# Shaping a minibinder against a LysR-type protein

We start with a helical minibinder of 72 residues that rests its first and third helices against the target, an HTH lysR-type domain-containing protein from Pseudomonadota. Every structure and binding effect here is computed, and none is measured.

The target: MARHLETFRLIDDVARAGSIRKAADDLNITSSALNRRIQRFEEEFGAQVFERLPRGVRLNAAGELLVQHYREQRSDFDRVQRQVSDLSGVRRGHVSIACSQALQPYFLPRQIARYRAEHPGVTFSVYVRDRTAAERELVSFTSDLALVFEPVYLVDFEVLASVPQPVYAMMAKDHPLTAKKVVRLRDCLAYPHVVPTAPIGVRHLLDLATQRMSEGLKPVVECDSFELARHYVQEEGAIGFQIPIGLKPEDAGELAIRQVSERDVAAGHLLLGQMRRRALPVASARFAIQLTTALAELEATMLSETGAAG

The starting binder: MREFLKESYEILENGNEEDLKEYFDILEKNEDELSKAEKKVVYSHLYYFAFYNFPDSKLFKKIKKKYKKVNK

Modelled complex:
């Protein structure tokens, strides 16, 4: 079994690429050489591991079992290597995390900086992903953690922590709706507004809310960039929508924020998760504990500021 | 593994009241396979779906009670 580790890696590389040709290009070998190595393994293994498609390949049931086993084995070995590194007194490690765009500007950078202040030898890879891509990265062990806004399939995703995130409207400080502490969705939609494109989670919540309305969303801007949306709101005085974790706690600089009534737009959940039953690398397990604590503190702060129990 | 969760998204997008009741019963039956954090998420989905689609139903009242209990 150990002598097949390189072949398992090649099969995993082909599965990730969806194409023998693309994987071969990435590996700087010919497609025919890669295919021959896979076919030889399949003969020795006693089963095919790919099914052929008109435009590539994907794992069959046997291949899924094999690749899952390989990914778990590799992850466990990485954990042992880090434990051995810790015996030498040199604290090194790597944390990989997939996150929703809302985590990008404030929360996650601060958490990484806080972590590295205590563990300066640990490096990070951060990937901004939608929910589907984040789940795929957990299943493929490309990311150790995911910090994503729902909806999320929980079949293979283990939720380590969750925080409700009601939708907020962001607007100019002199916008008429700032007179209200909590705003109604229909009142927001009566003004020029910016909304995210699908499959962004805030857009999903807005779509669900407007299904029951005679008038839907009629945005002046749709975009897949929160930064573009925020800047457009600043420049043009439109209404934007975001969850609190993606908003600066001191929006005193530029924008007012107001909660959209939860009667109109459901709160979603921000989820910290991992692949079910995976033993995380030490650095990632420690970061997950830090994030769990930070999310609990954020939830406690939100409840005290709004006075709402939920 | 947790196969009972696979159909949740189809039900929560297009399900009728009978589908929702059936799913609610399945979730309660399998609660031991869900962490506290996971229960908060799952019952929040049911609560809002029932609130938007069946707000006057007996089922919604049951779901609302469960939702508040799990989030307490």
């Amino acid at each position: 079994m150990a002598r097949h580790l390189e072949t398992f890696r090649l099969i995993d590389d082909v599965a990730r690429a969806g194409s023998i040709r693309k994987a071969a290009d990435d590996l700087n070998i010919t497609s025919s050489a890669l295919n021959r190595r896979i076919q030889r393994f399949e003969e020795e293994f006693g089963a095919q591991v790919f099914e052929r498609l008109p435009r590539g390949v994907r794992l069959n049931a046997a291949g899924e079992l094999l690749v899952q086993h390989y990914r778990e084995q590799r992850s466990d070995f990485d954990r042992v290597q880090r434990q051995v590194s810790d015996l030498s007194g040199v604290r090194r490690g790597h944390v990989s995390i997939a996150c929703s765009q809302a985590l990008q500007p404030y929360f996650l950078p601060r958490q990484i900086a806080r972590y590295r202040a205590e563990h300066p030898g640990v490096t990070f890879s951060v990937y901004v992903r939608d929910r589907t891509a984040a789940e795929r990265e957990l299943v493929s062990f490309t990311s150790d953690l995911a910090l994503v806004f729902e909806p999320v399939y929980l079949v293979d995703f283990e939720v380590l922590a969750s925080v409700p995130q009601p939708v907020y409207a962001m607007m100019a400080k002199d916008h008429p709706l700032t007179a209200k502490k909590v705003v109604r969705l229909r009142d927001c939609l009566a003004y020029p507004h910016v909304v995210p494109t699908a499959p962004i989670g805030v857009r999903h919540l807005l779509d669900l809310a407007t299904q029951r309305m005679s008038e839907g969303l009629k945005p002046v801007v749709e975009c897949d960039s929160f930064e573009l949306a925020r800047h457009y709101v600043q420049e043009e005085g439109a209404i934007g929508f975001q969850i609190p974790i993606g908003l600066k706690p001191e929006d005193a600089g530029e924008l007012a924020i107001r909660q959209v009534s939860e009667r109109d737009v459901a709160a979603g959940h921000l989820l910290l998760g991992q692949m079910r039953r995976r033993a995380l690398p030490v650095a990632s397990a420690r970061f997950a504990i830090q994030l769990t604590t930070a999310l609990a503190e954020l939830e406690a702060t939100m409840l005290s500021e709004t006075g709402a129990a939920g | 593994m947790r196969e009972f969760l696979k159909e949740s998204y189809e039900i929560l997008e297009n399900g009728n009241e009978e589908d929702l009741k059936e799913y609610f019963d399945i979730l309660e039956k399998n609660e031991d396979e869900l962490s506290k954090a996971e229960k908060k998420v799952v019952y929040s989905h049911l609560y809002y779906f029932a609130f938007y689609n069946f707000p006057d139903s007996k089922l919604f009242k049951k779901i609302k009670k469960k939702y508040k209990k799990v989030n307490k």

Residues numbered up to 72 are the binder's, and all higher numbers are the target's. In helix 1, Leu5 and Tyr9 lie on the target loop from Val152 to Leu154. Helix 3 runs from the strand residues Val159 and Ala161, past His269, to the loop from Glu262 to Ala266.

## 1. Positions 1 and 51

Our first mutant has glutamate in place of Met1 and tyrosine in place of Phe51. Met1 grazes Arg276 and Arg277, and Phe51 grazes Arg263.

Predicted affinity is about the same, so the starting design remains the parent sequence. Glu1 only brushes Arg277, while Tyr51 gains a hydrogen bond to the Arg263 backbone with no evident benefit.

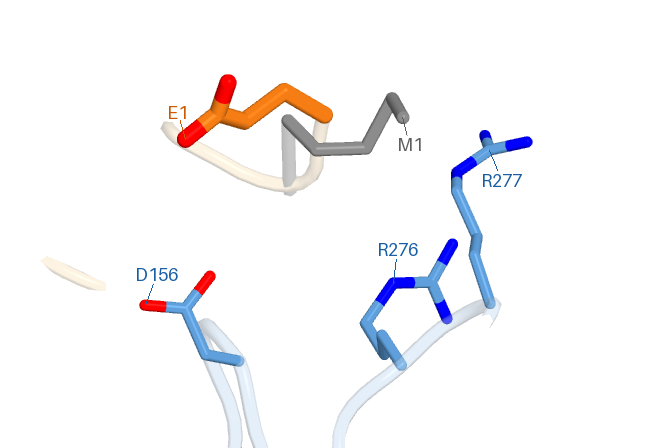
Glutamate (orange) in place of Met1 (gray), with target Asp156, Arg276 and Arg277 in blue. Each close-up shows one of several predicted models, with close polar atoms joined by dashes; the text counts only contacts that most of the models share.

## 2. Positions 35 and 51

Next we have asparagine in place of Ser35, which skims Val159, and leucine in place of Phe51, beside Arg263.

The pair is predicted to strengthen binding, and both swaps enter the parent sequence. Asn35 hydrogen-bonds to the Val159 backbone, Leu51 brushes Glu262, and Tyr48 gains contact with Ala267. The longer amide may reach the strand better than serine does, though neither swap is tested alone.

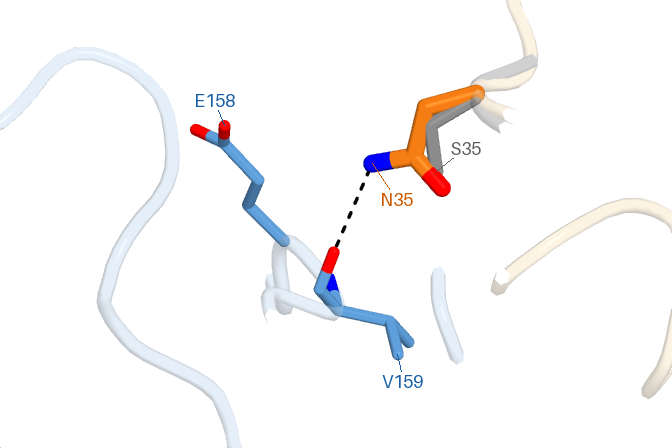
Asparagine in place of Ser35, with target Glu158 and Val159.

## 3. Positions 3, 9, 37 and 41

Now aspartate stands in place of Glu3, valine of Tyr9, serine of Ala37 and lysine of Val41. Glu3 has no lasting contact, Tyr9 covers Pro151 to Tyr153, Ala37 meets Val159, Ala161 and Ser162, and Val41 rests on His269.

Predicted affinity falls sharply, and the parent sequence stays. No reliable pose emerges, so we can only suspect that polar groups at 37 and 41 suit the strands poorly.

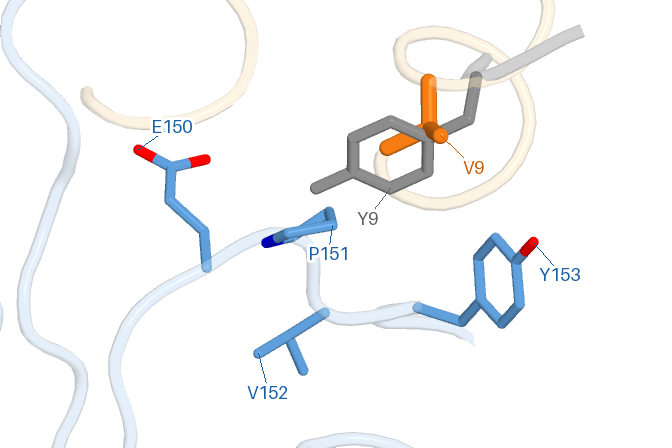
Valine in place of Tyr9, overlaid on the earlier pose, with target Glu150 to Tyr153.

## 4. Positions 9, 44 and 52

This mutant puts lysine in place of Tyr9, glycine in place of Ser44 and glutamine in place of Tyr52. Tyr9 covers Pro151 to Tyr153, Ser44 grazes Ala267 and His269, and Tyr52 lies against Arg212, Arg263, Asp264 and Ala266.

It is predicted to bind far better and becomes the parent sequence. Lys9 leans on Tyr153, and Gln52 keeps a hydrogen bond to the Glu262 backbone. Arg2 loses its hydrogen bonds, but Leu12 and Glu13 reach Tyr153, and Glu13 also meets Leu208. Shedding bulk may let helix 1 settle differently, though the credit belongs to the set.

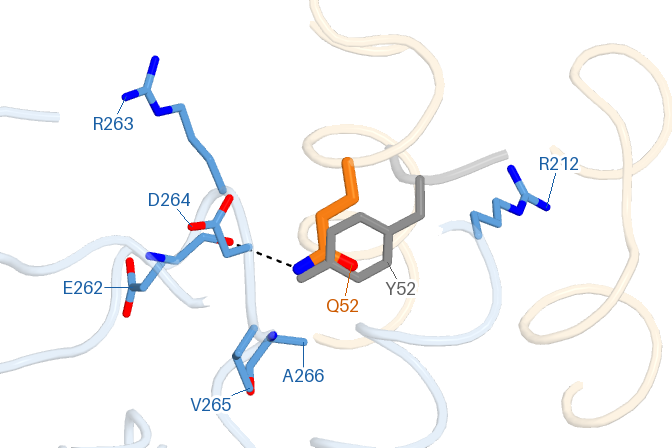
Glutamine in place of Tyr52, with target Arg212 and Glu262 to Ala266.

## 5. Positions 16 and 69

Consider aspartate in place of Asn16 and glutamate in place of Lys69, where neither original residue holds on to the target.

Predicted affinity hardly moves, and we keep the parent sequence. The new acids also stay clear of the target, which probably explains it.

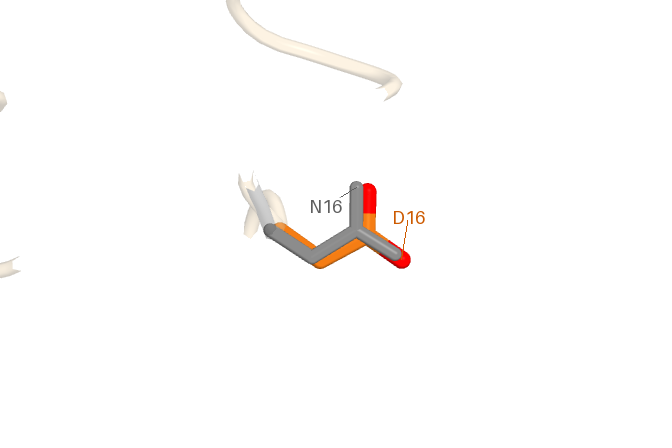
Aspartate in place of Asn16, with no target residue nearby.

## 6. Positions 2, 35 and 44

Here lysine comes in place of Arg2, aspartate of Asn35 and arginine of Gly44. Arg2 sits near the similarly charged Arg276, Asn35 bonds to the Val159 backbone, and Gly44 skims His269.

The combination is computed to be strongly unfavorable and is dropped. In an altered pose, Arg44 forms a salt bridge with Glu150 and touches Leu205 and Leu208, while Asp35 leaves the strand. Arginine's bulk may displace the binder, at a cost its new contacts cannot repay.

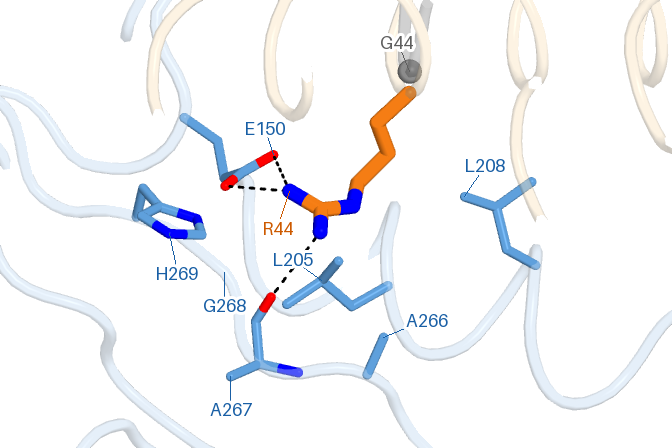
Arginine in place of Gly44, the old binder overlaid on the new pose, with target Glu150, Leu205, Leu208 and Ala267.

## 7. Positions 30 and 58

We turn to histidine in place of Asn30 and aspartate in place of Lys58, in helices 2 and 4, both without stable target contacts.

The swaps are computed to be roughly neutral and are not kept. Neither newcomer finds a partner on the target.

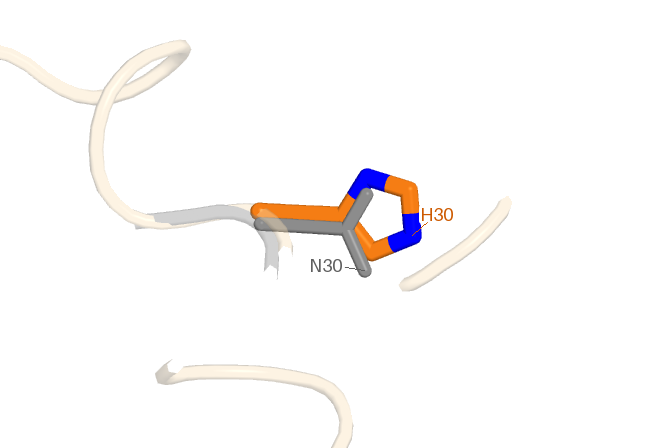
Histidine in place of Asn30, with no target residue in range.

## 8. Positions 13, 48 and 49

Take leucine in place of Glu13, tryptophan in place of Tyr48 and tyrosine in place of Phe49. Glu13 hydrogen-bonds to Tyr153 and Tyr48 to Glu262, while Phe49 has no regular partner.

This is expected to reduce affinity greatly, so the parent sequence stands. Leu13 still touches Leu208, Trp48 still covers its loop, and Tyr49 stays unengaged. The bonds to Tyr153 and Glu262 are gone, however, suggesting that packing alone cannot replace them.

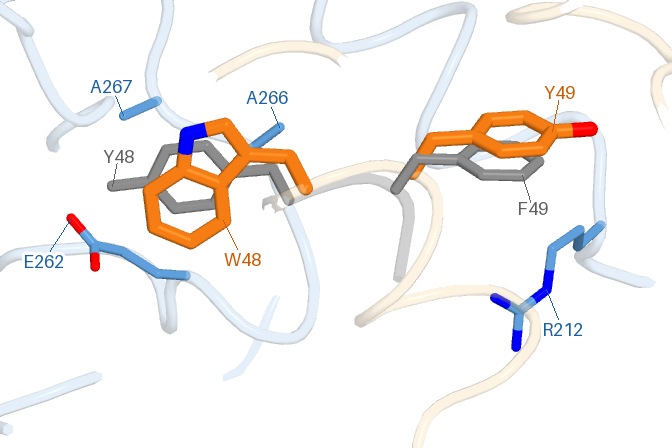
Tryptophan in place of Tyr48 and tyrosine in place of Phe49, with target Arg212, Glu262, Ala266 and Ala267.

## 9. Positions 5 and 68

Now we have methionine in place of Leu5, which rests on Leu154, and asparagine in place of Lys68, which bonds to the Gly310 backbone.

Predicted binding is essentially unchanged, and neither swap carries forward. Met5 only grazes Tyr153 and Leu154, and Asn68 loses contact, so the original interactions may contribute little.

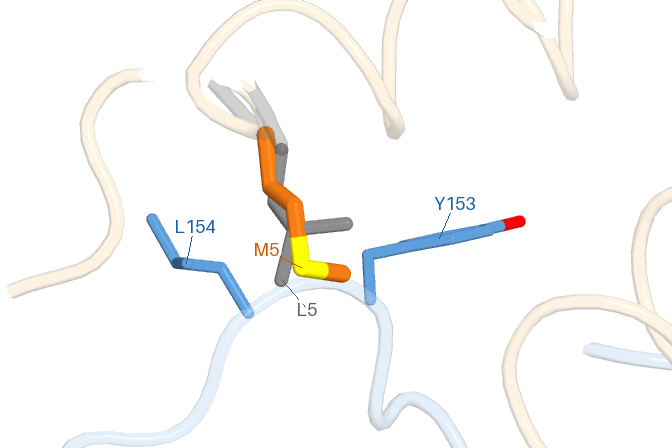
Methionine in place of Leu5, with target Tyr153 and Leu154.

## 10. Positions 2, 13 and 45

This time aspartate appears in place of Arg2, threonine of Glu13 and tryptophan of His45. Arg2 lies near Arg276, Glu13 holds Tyr153 and Leu208, and His45 bonds to Glu150 while touching Val152 and Tyr153.

The mutant is predicted to bind much worse and is set aside. Asp2 brushes Val155, Thr13 loses the target, and Trp45 lies on Leu154. The missing hydrogen bonds to Tyr153 and Glu150 are a plausible cause.

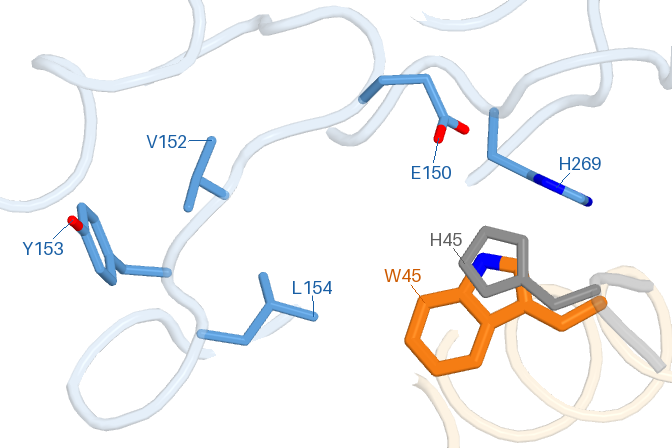
Tryptophan in place of His45, with target Glu150, Val152 to Leu154 and His269.

## 11. Positions 48 and 71

Next come histidine in place of Tyr48, which bonds to Glu262, and serine in place of Asn71, which just reaches Glu299.

Predicted affinity falls, and we retain the parent sequence. His48 keeps Ala266 and Ala267 but loses Glu262, and Ser71 has no lasting contact. Histidine is probably too short to reach where tyrosine's hydroxyl does.

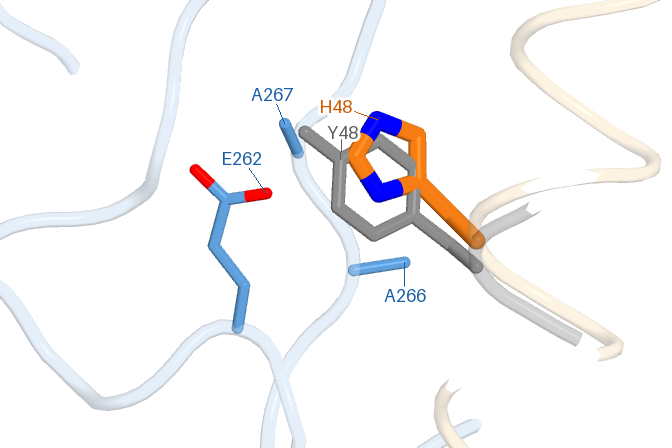
Histidine in place of Tyr48, with target Glu262, Ala266 and Ala267.

## 12. Positions 9, 51 and 52

Here starting residues return: tyrosine in place of Lys9, phenylalanine of Leu51 and tyrosine of Gln52. Lys9 touches Tyr153, while Leu51 and Gln52 meet Glu262 and Arg263.

The reversal is predicted to weaken binding severely and is discarded. Tyr9 bonds to Arg131, Phe51 touches Arg263, and Tyr52 spreads over Leu208, Ala209 and Ala266. But the pose shifts, and Leu12 and Glu13 lose Tyr153, supporting the idea that these rings together hinder the seating of helix 1.

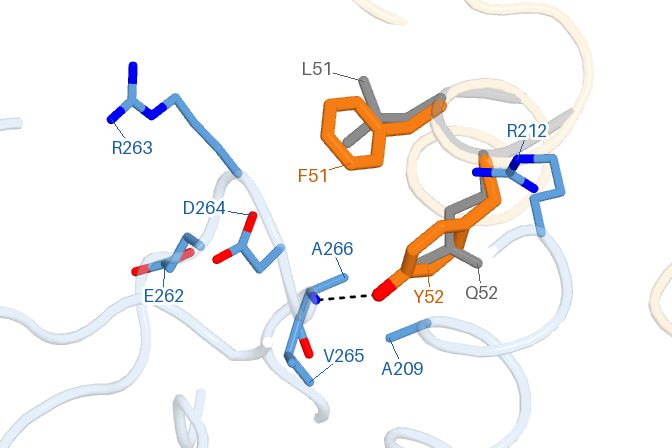
Tyrosine in place of Gln52 and phenylalanine in place of Leu51, the old binder overlaid on the new pose, with target Ala209, Arg212 and Glu262 to Ala266.

## 13. Positions 41 and 52

Consider asparagine in place of Val41, which sits on His269 and Leu271, and histidine in place of Gln52, which bonds to the Glu262 backbone.

Predicted affinity falls steeply, leaving the parent sequence as it is. Asn41 keeps only Leu271, His52 bonds to the Arg263 and Asp264 backbones, and helix 1 loses contacts with Tyr153 and Leu154. Polarity at 41 or a ring at 52 could be responsible.

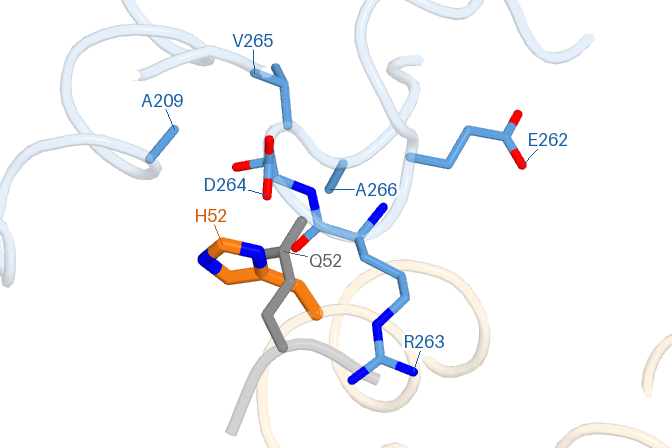
Histidine in place of Gln52, with target Ala209 and Glu262 to Ala266.

## 14. Positions 3, 23, 42 and 60

This mutant has asparagine in place of Glu3, phenylalanine of Tyr23, alanine of Val42 and tyrosine of Phe60. None of the originals consistently touches the target.

The set is expected to enhance affinity and joins the parent sequence. Only Asn3 reaches the target, grazing Tyr153 and Leu154. Lys9 leaves Tyr153 for a salt bridge with Glu150 and a bond to the Pro151 backbone, though it also nears the positive Arg131. The swapped residues' contacts do not explain the gain, so the effect may be indirect.

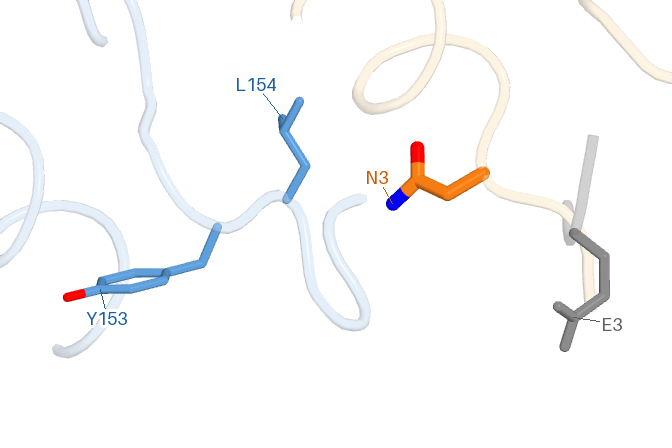
Asparagine in place of Glu3, the old binder overlaid on the new pose, with target Tyr153 and Leu154.

## 15. Positions 35, 41, 52 and 67

Now methionine stands in place of Asn35, isoleucine of Val41, histidine of Gln52 and glutamine of Tyr67. Asn35 bonds to Val159, Val41 covers His269 and Leu271, Gln52 bonds to Arg212 and Glu262, and Tyr67 skims Pro164 and His269.

These swaps are computed to be highly unfavorable, and none is kept. With no dependable pose, contacts cannot tell us why, although both ends of helix 3 may be disturbed.

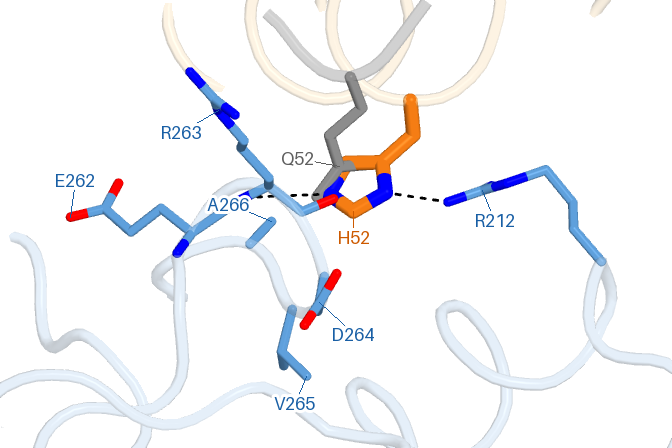
Histidine in place of Gln52, with target Arg212 and Glu262 to Ala266.

## 16. Positions 3 and 48

Take methionine in place of Asn3, which brushes Tyr153 and Leu154, and arginine in place of Tyr48, which holds Glu262, Ala266 and Ala267.

The pair is predicted to weaken binding greatly, so the parent sequence stays. Met3 loses contact, and Arg48 abandons Glu262 for a salt bridge with Glu150. Val41 loses His269 and Gln52 its bond to Arg212, suggesting that the new bridge comes at the expense of the wider fit.

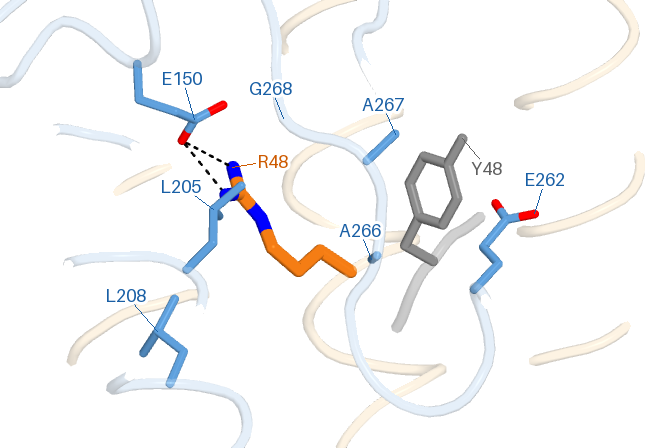
Arginine in place of Tyr48, with target Glu150, Leu205, Glu262 and Ala266.

## What this target wants

The best design is mutant 14, which inherits the swaps of mutants 2 and 4. It has a confidently modelled interface and is predicted to bind far better than the start.

Its sequence: MRNFLKESKEILENGNEEDLKEFFDILEKNEDELNKAEKKVAYGHLYYFALQNFPDSKLYKKIKKKYKKVNK

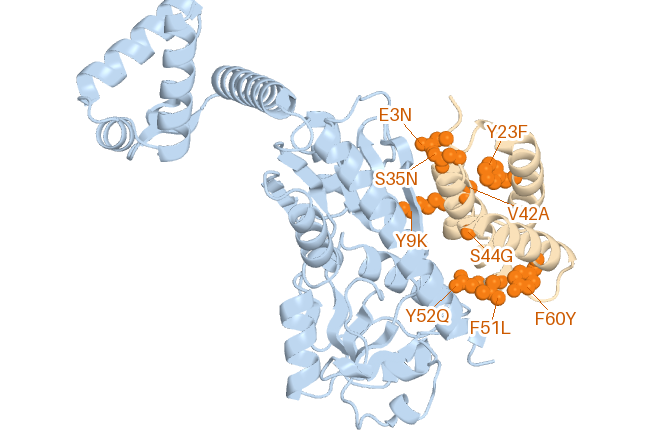
The final complex, target pale blue and binder pale orange, with side chains that differ from the start as orange spheres.

Along the target's strands, the predictions favor an amide at 35 to bond to the Val159 backbone, with compact nonpolar residues at 37 and 41. Nearby, Glu38 rests on Val159 and Lys40 pairs with Glu299. At the Glu262 loop, they favor tyrosine at 48 for its ring and hydroxyl, leucine at 51 and glutamine at 52. In helix 1, they favor lysine at 9 near Glu150 and glutamate at 13, which now meets His204 and Leu208, while Leu5 and Leu12 supply nonpolar contact.

The predictions argue against tyrosines at 9 and 52 together, polar residues at 41, arginine at 44 or 48, and tryptophan at 45 or 48. Because every mutant combines swaps, each of these preferences remains an inference.